Researcher: The surface this nanobody covers is a helix and a neighbouring strand of a DUF7848 domain-containing protein from Streptomycetaceae.

The target sequence is: MTTDKQGSGPVYEAECTTCGESSDAAESKDEPELWCLRHAGALGHTGFRGVTTAFFRATLVNARSGGADS

The starting binder is: QVQLQESGGGLVQAGGSLRLSCAKSGRTLIPIMEGWFRQAPGKEREFVAAIYYENDTRNYADSVKGRFTILRDKGMNTAYLQMNSLEPEDTAVYYCAALVEDPETGESTVFWGQGTQVTVSS

Co-folded model of the target and the binder:
């Protein structure tokens, strides 16, 4: 299993452990982290977990001309 | 446990300046983000400013842009809020906050200070 080095990187979200609301997904942690601070200020909830979604691709490496490349 | 302590509040005339400080102590954890909020009597707590630890990107409420600057000193583990051109509507209790990841749980927590009073007289 390999990560997609040329395509999309991971996306990040934050989730409040008190109420279960989540930030929008973002390509950097900055927005979800700012969301945590704003959420805490607005609602008084203080606990959060980060969620990172990484994307993986599986590819067949035994091409027609390569046989069992091995 | 992270503890936050504000200082630098007080009484100031309209048009004046104050600098608030937020010192962190207790467990030595690096905050992800530090920020300032304020709450005037009878109003909800309002976001003022935040700064990211890694890249010093800053965010401000529209009501304070151009007048307030958030700063931090990594060596002193201290954040500051420079408040210039103060107006009576800036009167509030100001709170600092830090978003900190706990290495034991992997979860993040927002810690709050106890607040410092800023009063702007006309």
């Amino acid at each position: 299993m390999t990560t997609d080095k040329q395509g999309s990187g991971p996306v990040y979200e934050a989730e409040c452990t008190t109420c279960g609301e989540s930030s929008d997904a973002a390509e950097s942690k900055d927005e979800p982290e700012l969301w945590c601070l704003r959420h805490a200020g607005a609602l008084g909830h203080t606990g959060f977990r980060g969620v990172t979604t990484a994307f993986f691709r599986a590819t067949l490496v035994n091409a027609r001309s390569g046989g069992a490349d091995s | 446990q992270v503890q936050l302590q504000e200082s630098g509040g007080g009484l100031v005339q309209a048009g004046g300046s104050l600098r608030l400080s937020c010192a962190k102590s207790g467990r030595t954890l690096i905050p992800i983000m530090e920020g300032w909020f304020r709450q005037a009597p009878g109003k909800e707590r309002e976001f003022v400013a935040a700064i990211y630890y890694e890249n010093d990107t800053r965010n401000y409420a529209d009501s304070v842009k151009g007048r307030f600057t958030i700063l931090r000193d990594k060596g002193m583990n201290t954040a500051y809020l420079q408040m210039n051109s103060l107006e009576p509507e800036d009167t509030a209790v100001y709170y600092c906050a830090a978003l900190v990841e706990d290495p034991e749980t992997g979860e993040s927590t927002v810690f709050w200070g106890q607040g410092t009073q800023v009063t702007v007289s006309s």

How do they meet?

Modeller: Every structure and binding outcome here is computed rather than measured. Numbering each chain sequentially, binder Met33, Phe37, Phe47, Leu99, Val110 and Trp112 cover the target helix around Leu34, Leu37 and Ala40. CDR2 reaches target Asp30, while CDR3 pairs its backbone with target Thr46 and Phe48.

Researcher: What does N59M/T109K do to the binder?

Modeller: It gives a poorer predicted binder. In CDR2, Asn59 rests against target Leu34, which methionine only grazes, while Lys109 keeps the contact with target Thr46. The looser packing may explain the drop.

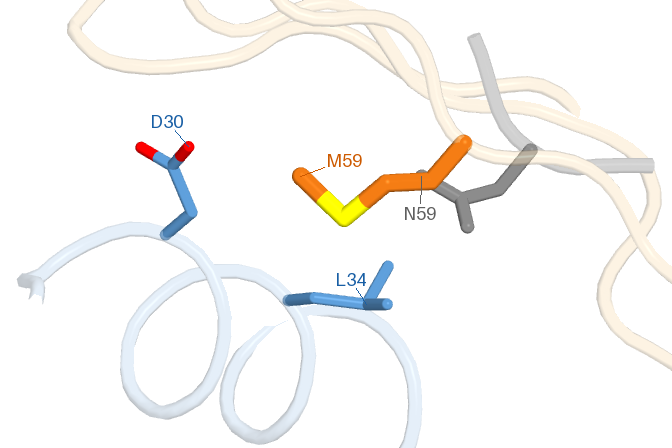
N59M beside target Asp30 and Leu34, with the old side chain gray, the new one orange and target residues blue. In every panel, a dashed line is a polar contact in that particular model; a bond that most other predictions lack is treated as absent in the text.

Researcher: And A50L/N59W/L99Y/S108Y?

Modeller: This mutant is a far poorer predicted binder, with no reliable placement. All four side chains grow, near target Leu34, Glu33 and Phe48, so crowding is plausible.

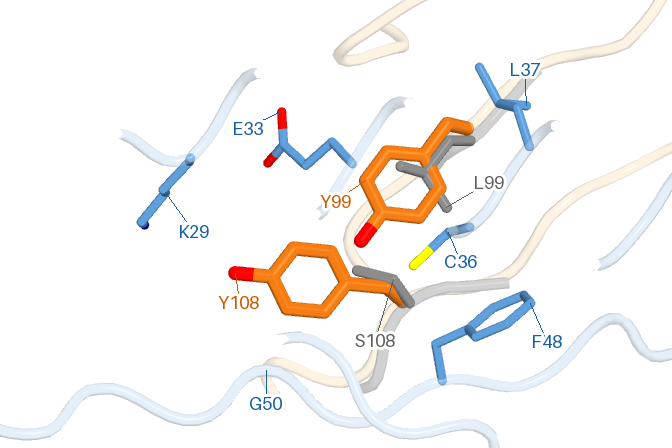
L99Y/S108Y with target Glu33, Cys36, Leu37 and Phe48.

Researcher: How does A50K/E107Q fare?

Modeller: It is a poorer predicted binder. Lys50 gains a salt bridge to target Asp30 and packs against the helix, but Gln107 gives up the bridge to target Arg49. Binder Ile32, Met33 and Leu99 each lose a helix contact, suggesting that lysine fits at their expense.

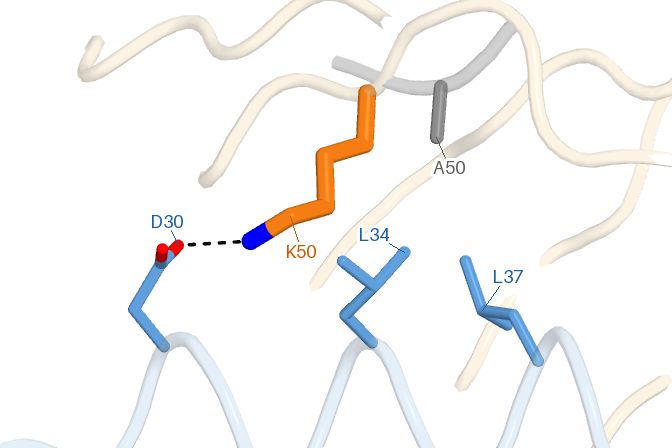
A50K with target Asp30, Leu34 and Leu37.

Researcher: What about I32V/E107L/S108T/T109S?

Modeller: The result is a poorer predicted binder. Val32 still meets target Glu33, and Thr108 keeps the backbone bond to target Phe48 while adding packing. However, Leu107 loses the salt bridge and Ser109 scarcely reaches target Thr46, which may outweigh that gain.

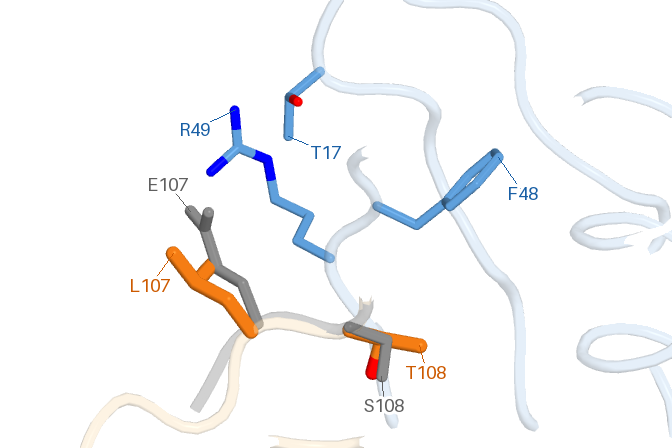
E107L/S108T with target Thr17, Phe48 and Arg49.

Researcher: And G35L/Y52Q/N55R/T109Y?

Modeller: That makes a poorer predicted binder, whose position is uncertain. The parent's Tyr52 and Asn55 hydrogen-bond to target Asp30, and both are replaced. Leucine also adds bulk where CDR1's Gly35 lies beside target Leu37.

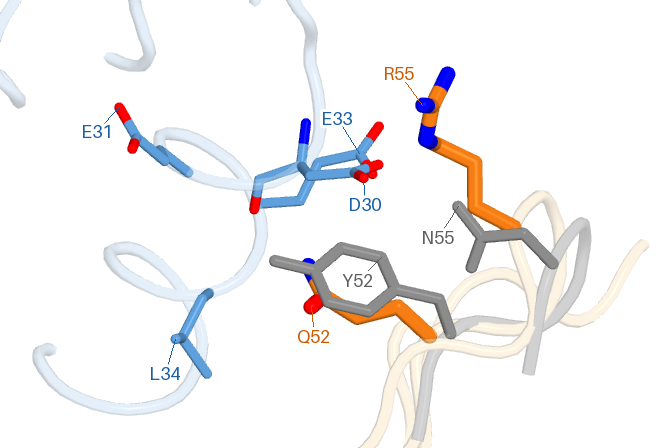
Y52Q/N55R overlaid on the parent's pose, with target Asp30, Glu31, Glu33 and Leu34.

Researcher: What comes of A50L/E107D?

Modeller: A much poorer predicted binder, without a dependable pose. Aspartate keeps the charge but shortens the reach toward target Arg49, while branched Leu50 may fit badly where alanine just brushes target Leu34 and Leu37.

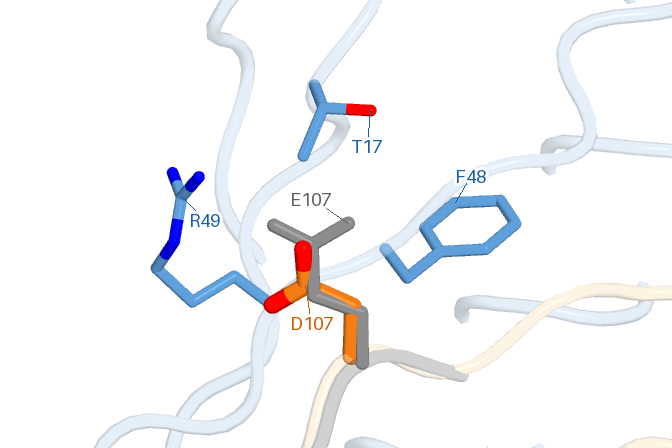
E107D with target Thr17, Phe48 and Arg49.

Researcher: How about G35I/T109Y?

Modeller: It is a far poorer predicted binder and cannot be placed confidently. Gly35, having no side chain, may leave room that target Leu37 needs, though tyrosine beside target Thr46 could also contribute.

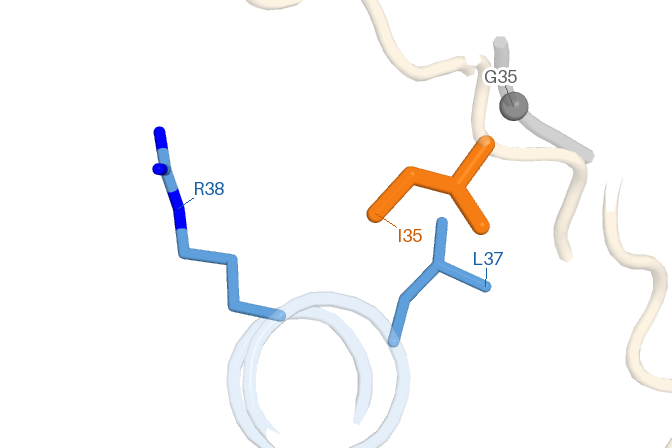
G35I overlaid on the parent's pose, with target Leu37 and Arg38.

Researcher: And A50L/N55R?

Modeller: This pair yields a much poorer predicted binder, with an unresolved pose. Arginine could in principle pair with target Asp30, but it replaces an existing hydrogen-bond partner. All three mutants containing A50L fall sharply, which implicates that mutation without isolating it.

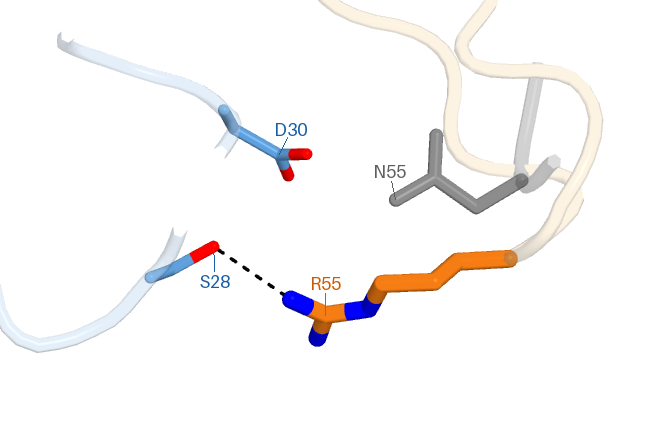
N55R with target Ser28 and Asp30.

Researcher: What happens with I32Y/M33G/A50K/S108K?

Modeller: The mutant is a far poorer predicted binder, and its contacts are uncertain. In the parent, Met33 spans target Glu33, Leu34 and Leu37. Glycine removes that hydrophobic cover, one plausible cause among four mutations.

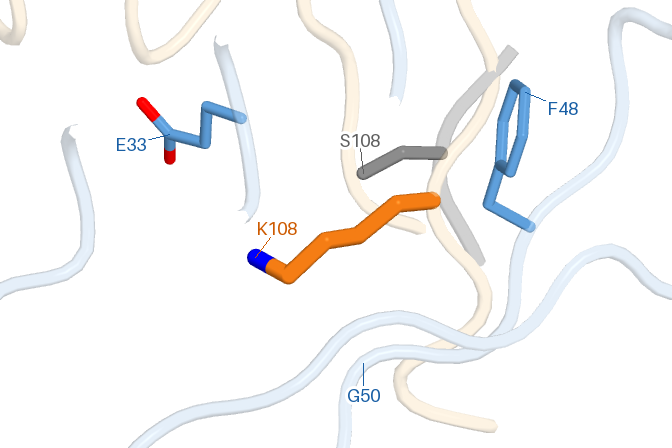
S108K with target Glu33, Phe48 and Gly50.

Researcher: And G35L/E107L?

Modeller: A far poorer predicted binder results, with no settled placement. Leu35 may crowd target Leu37, and Leu107 has no charge to offer target Arg49. The starting design remains the parent.

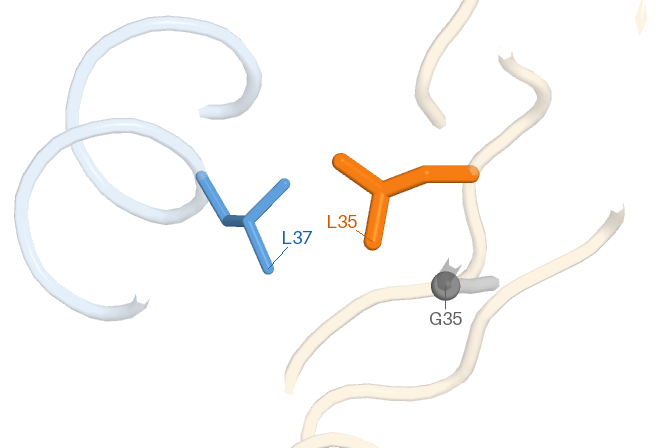
G35L with target Leu37.

Researcher: What does Y53W/V100L do?

Modeller: It gives a better predicted binder and becomes the parent. Neither position, in CDR2 and CDR3 respectively, touches the target consistently before or after, so the contacts do not explain the gain.

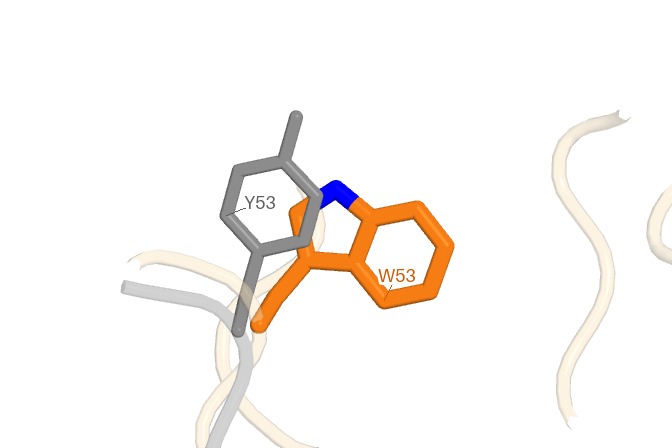
Y53W, with no target residue near enough to draw.

Researcher: How does I32V/G35Y/A50N/V110T compare with that parent?

Modeller: It is a much poorer predicted binder, lacking a trustworthy pose. Val110 nestles among target Leu37, Ala40 and Phe48, where threonine's hydroxyl may be unwelcome. Tyr35 and Asn50 also add bulk facing the helix.

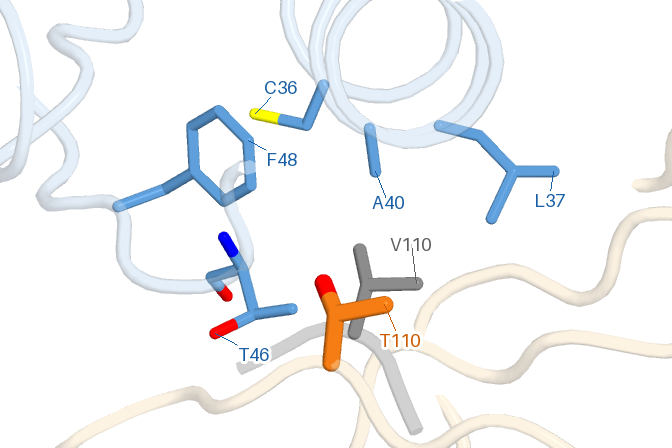
V110T overlaid on the parent's pose, with target Leu37, Ala40, Thr46 and Phe48.

Researcher: And I32Y/T57Q?

Modeller: It is about as good a predicted binder as the parent, which stays. Tyr32 lies against target Glu33 as isoleucine does, and binder position 57 still only skims target Asp30. The bridge from Glu107 to target Arg49 disappears, hinting that it is dispensable.

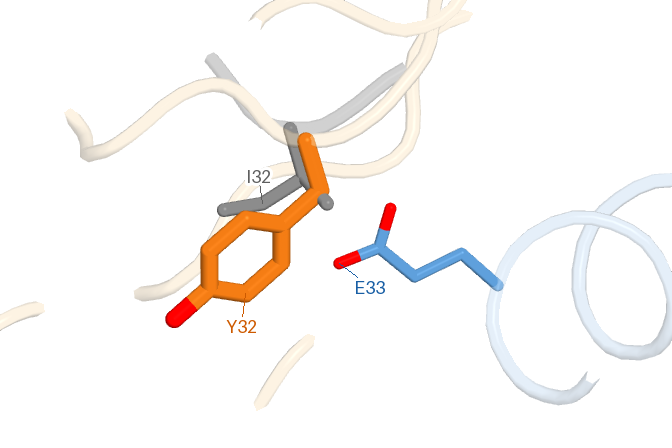
I32Y with target Glu33.

Researcher: What about I32L/Y52S/E107L/T109N?

Modeller: This is a better predicted binder, and all four mutations carry forward. In the parent, Tyr52 now only grazes target Asp30 and Glu33. Ser52 hydrogen-bonds to that aspartate, binder Asn55 and Thr57 gain bonds to it, and binder Met33 packs against it. The smaller serine may let CDR2 close around the carboxylate, though its effect is not isolated. Leu107 trades the salt bridge for packing against target Arg49, while Leu32 and Asn109 preserve contacts with target Glu33 and Thr46.

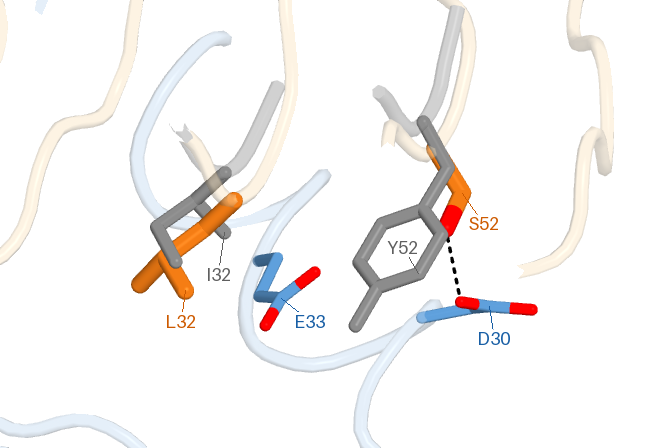
I32L/Y52S with target Asp30 and Glu33.

Researcher: And N55F/L99G/L107E/V110G?

Modeller: That is a far poorer predicted binder, with no clear pose despite restoring Glu107. Phenylalanine's side chain cannot hydrogen-bond to target Asp30, and the glycines strip away side chains covering target Cys36, Leu37 and Phe48, probably hollowing out the interface.

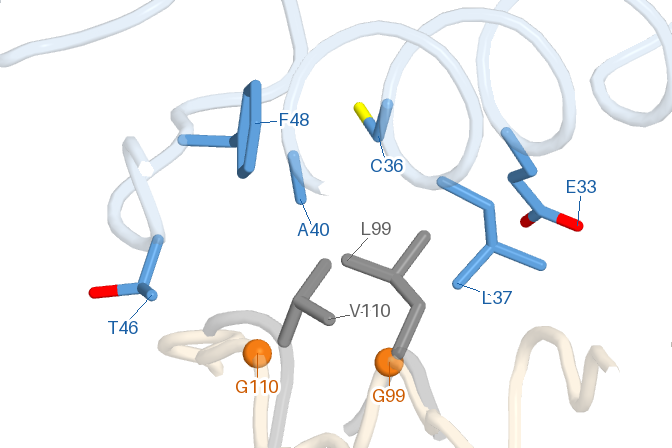
L99G/V110G overlaid on the parent's pose, with target Glu33, Cys36, Leu37, Ala40 and Phe48.

Researcher: How does M33V/G35A/L107Y/V110Y fare?

Modeller: It comes out a much poorer predicted binder, and its placement is unreliable. Val33 shortens the reach across the helix, while Ala35 and Tyr110 may crowd target Leu37. Their effects cannot be separated from that of Tyr107 near target Arg49.

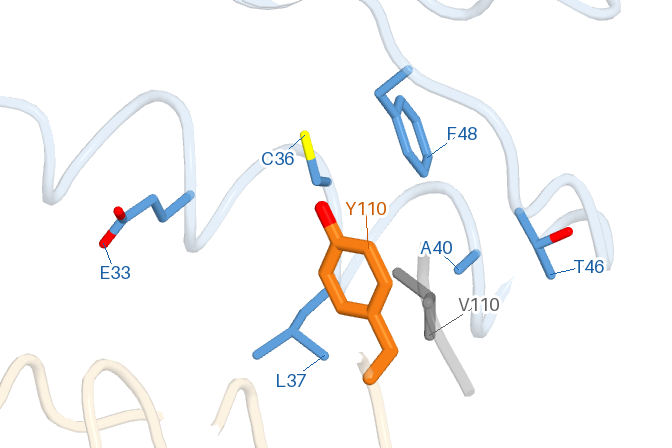
V110Y with target Cys36, Leu37, Ala40, Thr46 and Phe48.

Researcher: Which design is best overall?

Modeller: The one combining Y53W/V100L with I32L/Y52S/E107L/T109N. It is a far better predicted binder than the start, with a confidently modelled interface.

Its sequence is: QVQLQESGGGLVQAGGSLRLSCAKSGRTLIPLMEGWFRQAPGKEREFVAAISWENDTRNYADSVKGRFTILRDKGMNTAYLQMNSLEPEDTAVYYCAALLEDPETGLSNVFWGQGTQVTVSS

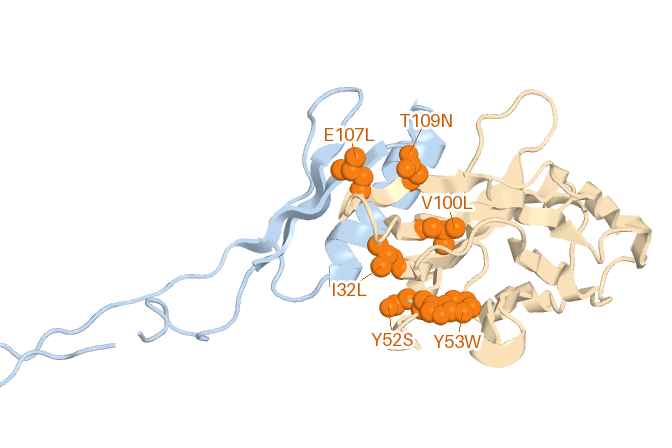
The final complex, with the target pale blue, the binder pale orange and side chains that differ from the start as orange spheres.

Researcher: What does this target want from a binder?

Modeller: The predictions favor hydrophobic cover for its helix, from binder Met33, Leu99 and Val110 and framework Phe37, Phe47 and Trp112. They favor small hydrogen-bond donors at binder positions 52, 55 and 57 around target Asp30, and backbone pairing from Ser108 and Val110 to target Phe48 and Thr46. Binder position 32 accepts leucine or tyrosine, position 107 need not be charged, and Trp53 with Leu100 helps for reasons unexplained.

Because the mutations come in groups, what to avoid is an inference: adding a side chain at binder Gly35, enlarging Ala50, shortening Met33, or replacing Leu99 or Val110 with something much smaller, bulkier or more polar.